Client: Which surface of the target does this nanobody cover? The target is the FAD assembly factor SdhE from Hyphomicrobiales: MTGTTRSSADLEPRRRKALIRSWRRGTREMDLVLGGFADSHLESFSPSEMDEFERILALPDTDLLPWITGKVAPPPEVESPLFEQIRTFCANGIE

The starting nanobody is: QVQLVESGGGLVQPGRSLRLSCAASGYTSPIIYEAWYRQAPGKQRELVASINIFNQIKYADSVKGRFTISRDNGKNTVYLQMNSLKPEDTAVYYCNVNKKDYWGQGTQVTVSS

Consultant: It covers a largely hydrophobic helical patch around target L32, V33, L65, F89 and C90, plus the tail from N92 to E95. Numbering is sequential along each chain, not by an antibody scheme. The structures and binding effects, however believable, are computed rather than measured.

Client: What happens in the first round, with I32→L + Q56→I + K99→R?

Consultant: The modelled interaction gets much weaker. Originally, binder I32 sits against target L32, V33, F89, C90 and G93, while Q56 and K99 hydrogen-bond to the target's T69 backbone and N92, respectively. Isoleucine cannot replace glutamine's side-chain bond, but the variant has no reliable pose and any of the changes could contribute. The start remains the current lead.

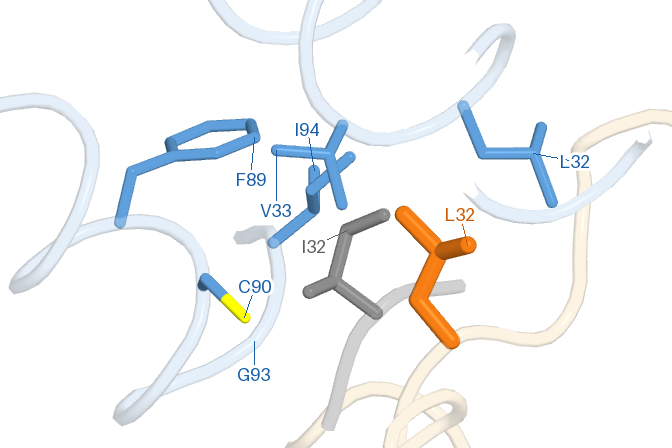
Binder I32→L, with the old side chain gray, the new one orange, and target residues including L32, V33 and F89 blue. Each close-up shows one of several predicted models, with close polar atoms joined by dashes; the text goes by what most predictions agree on, which may be fewer bonds.

Client: And Y33→K alone?

Consultant: Predicted affinity decreases. In CDR1, Y33 rests against target N92. Lysine's placement is uncertain, but a flexible, charged chain may be a poor substitute for the ring's broad face.

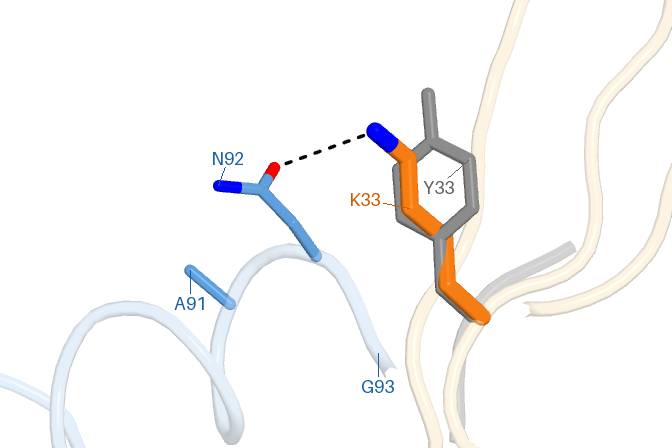
Binder Y33→K beside target A91, N92 and G93.

Client: What does F54→W do?

Consultant: It greatly weakens the modelled interaction. F54 in CDR2 nestles among target E29, M30, V33, L65, T69 and C90. This pocket accommodates a phenyl ring, and the larger indole probably fits badly, although no dependable structure confirms a clash.

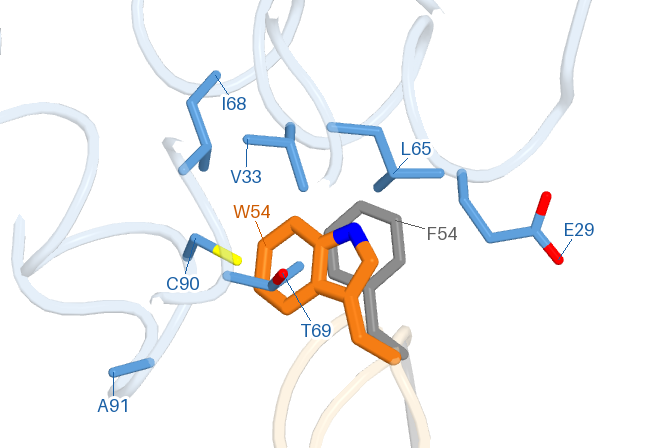
Binder F54→W, overlaid on the earlier pose, with target V33, L65, I68, T69 and C90.

Client: How about Y33→D + F54→H + K100→H?

Consultant: The modelled interaction gets weaker. The binder gives up the ring against target N92, puts a more polar ring in place of F54, and replaces the lysine that forms a salt bridge with target E95. Histidine is mostly neutral, so it is unlikely to keep that bridge. The new contacts are unresolved, and the effects cannot be separated.

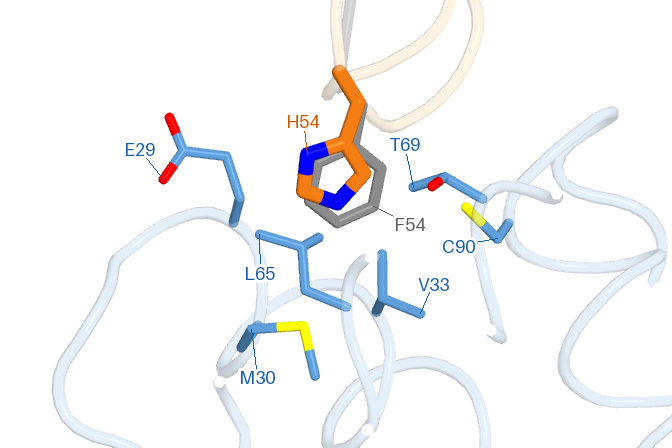
Binder F54→H, superimposed on the earlier pose, among target M30, V33, L65 and C90.

Client: What comes of S29→G + P30→K + I53→Y?

Consultant: A large decrease in predicted affinity. Binder S29 has no consistent contact, but P30 lies against target W23, L32 and G36, and I53 against target E29 and L32. Longer or bulkier replacements may disrupt this packing, and gaining glycine while losing proline could loosen CDR1. The variant cannot be placed reliably enough to tell.

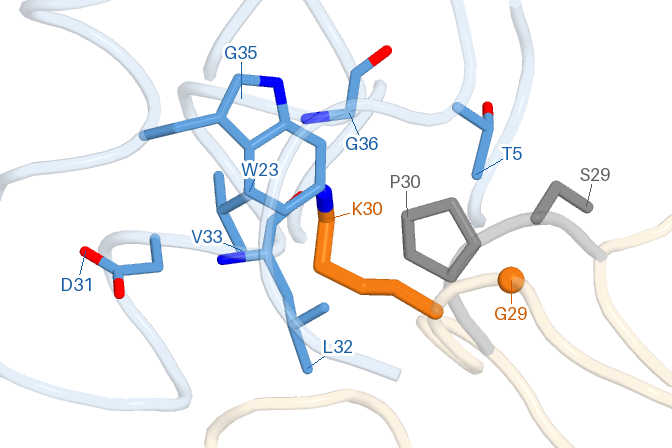
Binder S29→G + P30→K, laid onto the earlier pose, near target W23, L32 and G36.

Client: And S29→Y + N98→L + K99→I?

Consultant: Predicted affinity falls sharply. In CDR3, N98 touches target G93, while K99 lies along target N92 and I94 and hydrogen-bonds to the former. Branched hydrocarbon side chains may suit this fairly polar tail poorly, though the added tyrosine could also matter.

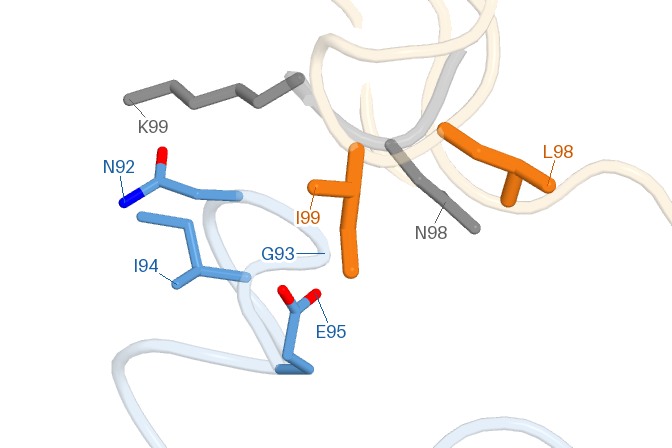
Binder N98→L + K99→I, overlaid on the earlier pose, alongside target N92 to E95.

Client: What about K99→Y by itself?

Consultant: The modelled interaction becomes far weaker. Lysine offers target N92 and I94 a slender, flexible chain with a charged tip. Tyrosine's contacts are unknown, so its rigid bulk and its lack of charge are both possible causes.

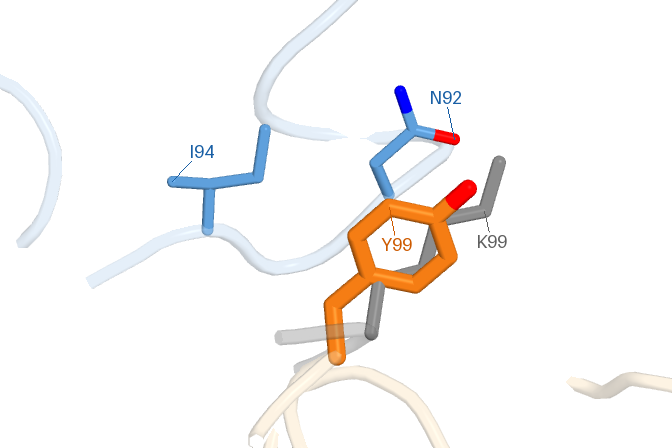
Binder K99→Y with target N92 and I94.

Client: How does N52→D + I53→L + F54→Y fare?

Consultant: Predicted affinity decreases steeply, so the start is still the current lead. Binder N52 hydrogen-bonds to the backbone of target C90, while I53 and F54 cover the helical patch. The changes add a charge, shift a branch point and put a hydroxyl on the ring that fills the pocket. Each might disturb CDR2's fit, but no clear pose emerges.

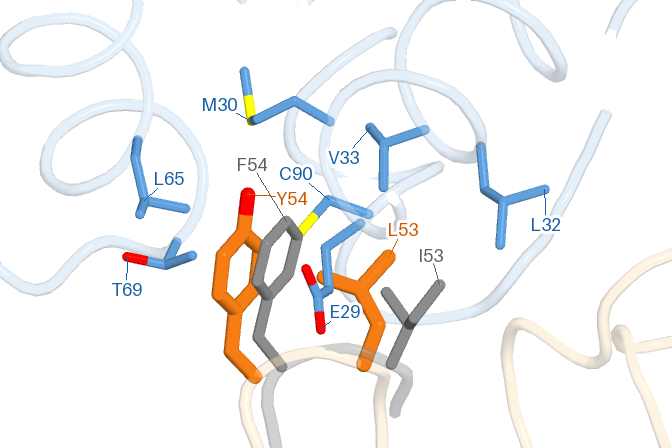
Binder I53→L + F54→Y, placed on the earlier pose, with target E29, L32, V33 and L65.

Client: What does K58→N give?

Consultant: Predicted affinity increases, and this design becomes the current lead. Neither lysine nor asparagine at this CDR2 position makes lasting contact with the target. Elsewhere, binder K99 loses its hydrogen bond to target N92, which suggests that bond is dispensable. The contacts do not explain the gain.

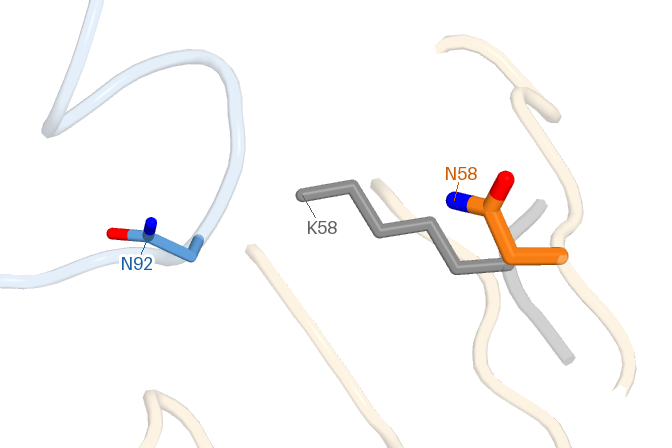
Binder K58→N, shown with target N92.

Client: What if N98→D is added to that?

Consultant: The modelled interaction weakens greatly. Binder N98 sits against target G93. Aspartate is almost the same size, so the likely problem is its negative charge or the loss of a hydrogen-bond donor. The target's tail already carries acidic E95, though repulsion is only an inference.

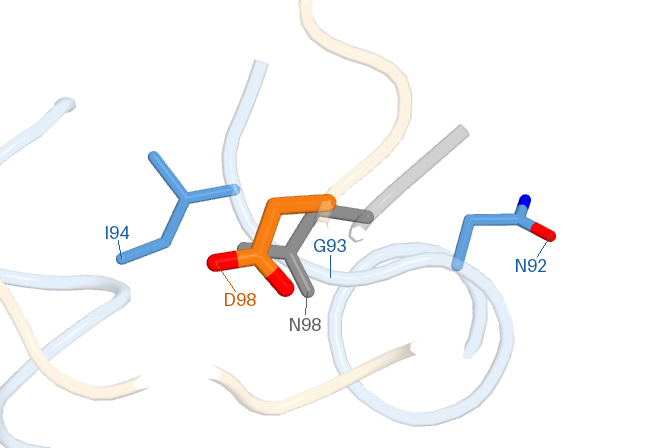
Binder N98→D next to target N92, G93 and I94.

Client: And Y33→W + I53→S + F54→I?

Consultant: Predicted affinity drops a long way. Serine offers less hydrophobic surface to target L32 than I53 does, isoleucine lacks the flat ring that F54 presents to the pocket, and tryptophan needs more room beside target N92. These are plausible costs, but the variant's binding geometry is unsettled.

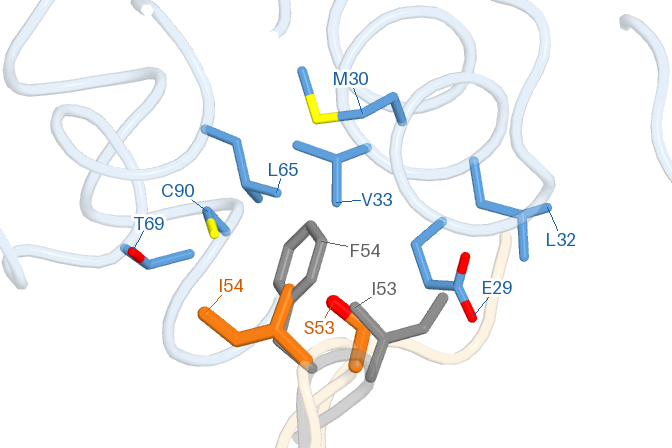
Binder I53→S + F54→I, superimposed on the earlier pose, near target E29, L32, V33 and C90.

Client: Where does I32→L + N55→D + Q56→N take the design?

Consultant: To a much weaker modelled interaction. Leucine reshapes the side chain facing target V33 and F89, and asparagine may be too short to reach the target's T69 backbone as Q56 does. Binder N55 has no regular partner, but its replacement adds negative charge. This round cannot apportion the loss.

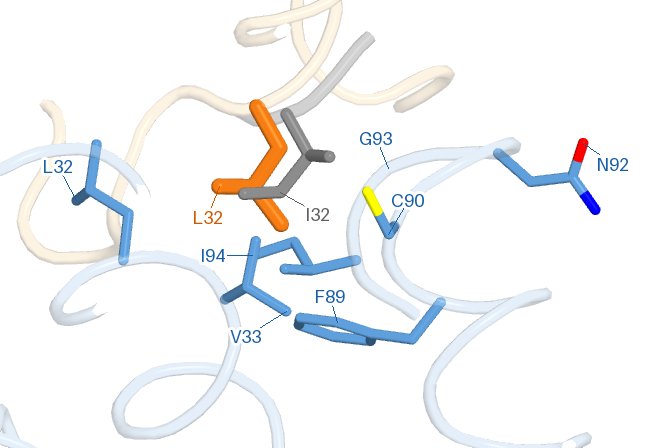
Binder I32→L amid target L32, V33, F89 and C90.

Client: What happens with N52→D on its own?

Consultant: There is a large fall in predicted affinity. In the current lead, binder N52 only grazes target C90 and A91, yet its identity matters. Backbone carbonyls near a helix end tend to favor hydrogen-bond donors over negative charges, which may explain the preference for asparagine.

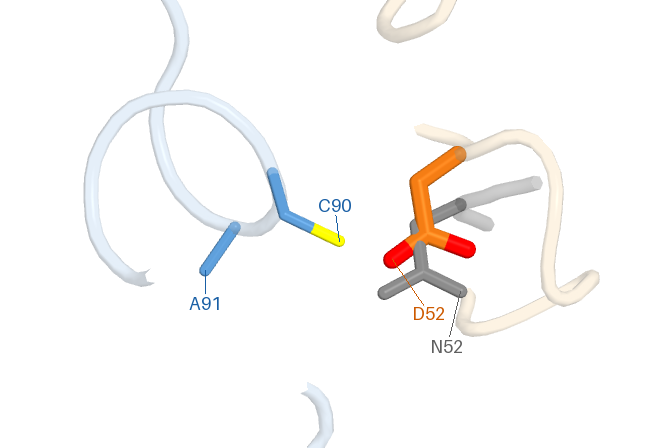
Binder N52→D beside target C90 and A91.

Client: How about P30→L + N98→L + K100→R?

Consultant: The modelled interaction is far weaker. Leucines replace the compact proline against target L32 and G36 and the polar amide against target G93. Arginine could in principle preserve the salt bridge to target E95, but without a trustworthy pose, none of the changes can be cleared or blamed.

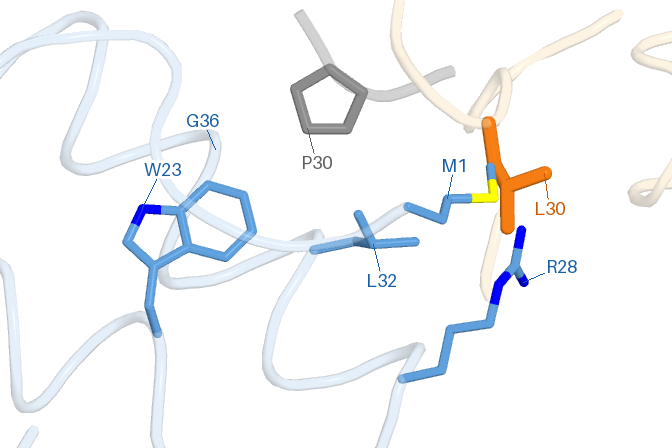
Binder P30→L, laid onto the earlier pose, with target W23, R28, L32 and G36.

Client: What follows from E34→M + N55→S + I57→T?

Consultant: The modelled interaction gets stronger, and these changes join K58→N in the current lead. None of these positions touches the target consistently, before or after. Binder N73 loses contact with target R28, and binder K100 loses its salt bridge to target E95, so contacts do not account for the improvement. An indirect effect on loop shape or charge is possible, with no single change identifiable as the cause.

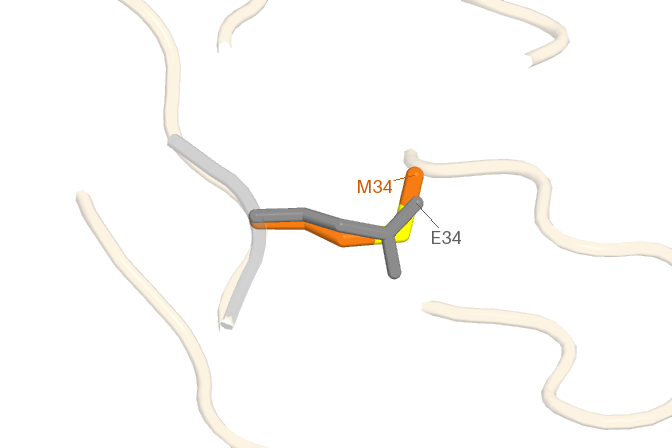
Binder E34→M, with no target residue near enough to be drawn.

Client: And T28→H + P30→L + Y33→V?

Consultant: Predicted affinity decreases greatly. Binder T28 merely brushes target M1 and T5, whereas P30 meets target L32 and G36, and Y33 covers target N92. Losing proline's rigidity and tyrosine's reach could unsettle CDR1, although the new arrangement is uncertain and histidine may contribute.

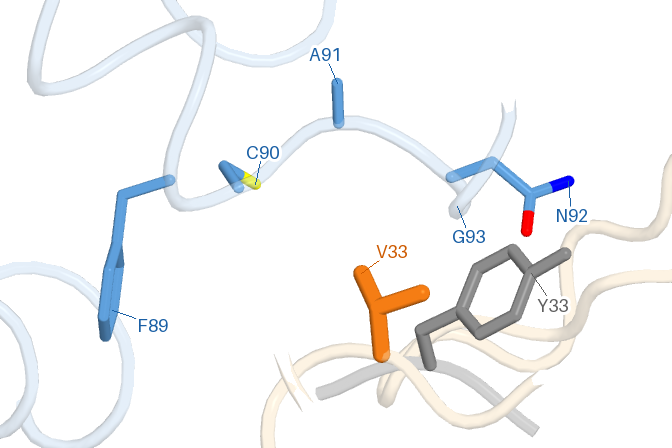
Binder Y33→V near target F89, C90 and N92.

Client: What does I32→L do alone?

Consultant: It makes the modelled interaction much weaker. Binder I32 fits among target L32, V33, F89, C90 and G93, while the leucine variant finds no convincing placement. The two side chains share size and hydrophobicity, so the branching position probably matters. This change could also explain part of the loss in both earlier combinations containing it.

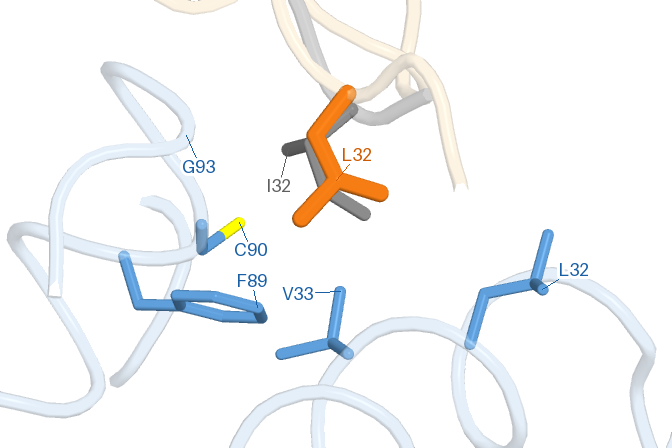
Binder I32→L with target L32, V33, F89, C90 and G93.

Client: Which design comes out best overall?

Consultant: The one carrying E34→M + N55→S + I57→T + K58→N. Its predicted affinity is far higher than the start's, and its interface is modelled with moderate confidence. Its sequence is: QVQLVESGGGLVQPGRSLRLSCAASGYTSPIIYMAWYRQAPGKQRELVASINIFSQTNYADSVKGRFTISRDNGKNTVYLQMNSLKPEDTAVYYCNVNKKDYWGQGTQVTVSS

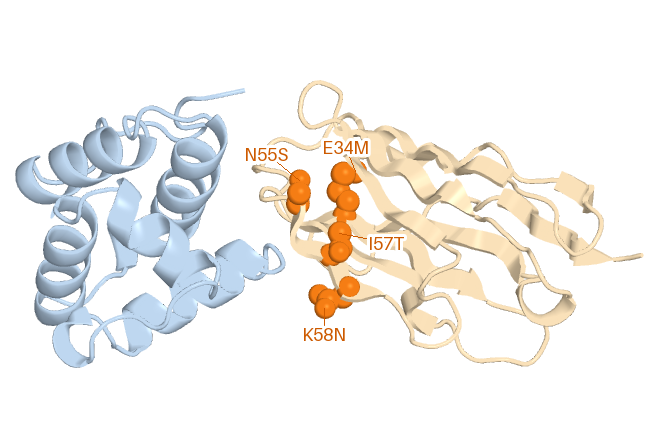
The whole final complex, with the target pale blue, the binder pale orange, and side chains that differ from the start as orange spheres.

Client: So what does this target want from a binder?

Consultant: The predictions favor a closely fitted hydrophobic center, with isoleucine at binder position 32 against target V33 and F89, and phenylalanine at 54 in the pocket lined by target M30, V33 and L65. Binder P30 and I53 flank these on target L32, and Q56 reaches the target's T69 backbone, though the evidence for those three comes only from combined changes.

Toward the target's tail, the predictions favor neutral amides at binder 52 and 98, beside target C90 and G93, tyrosine at 33 against target N92, and lysine at 99 along target N92 and I94. The salt bridge to target E95 appears optional.

They disfavor leucine at binder 32, tryptophan at 54, aspartate at 52 or 98, lysine at 33 and tyrosine at 99. Even conservative swaps at the interface can be costly, and the gains in predicted affinity come from keeping those side chains while changing nearby positions that make no steady contact.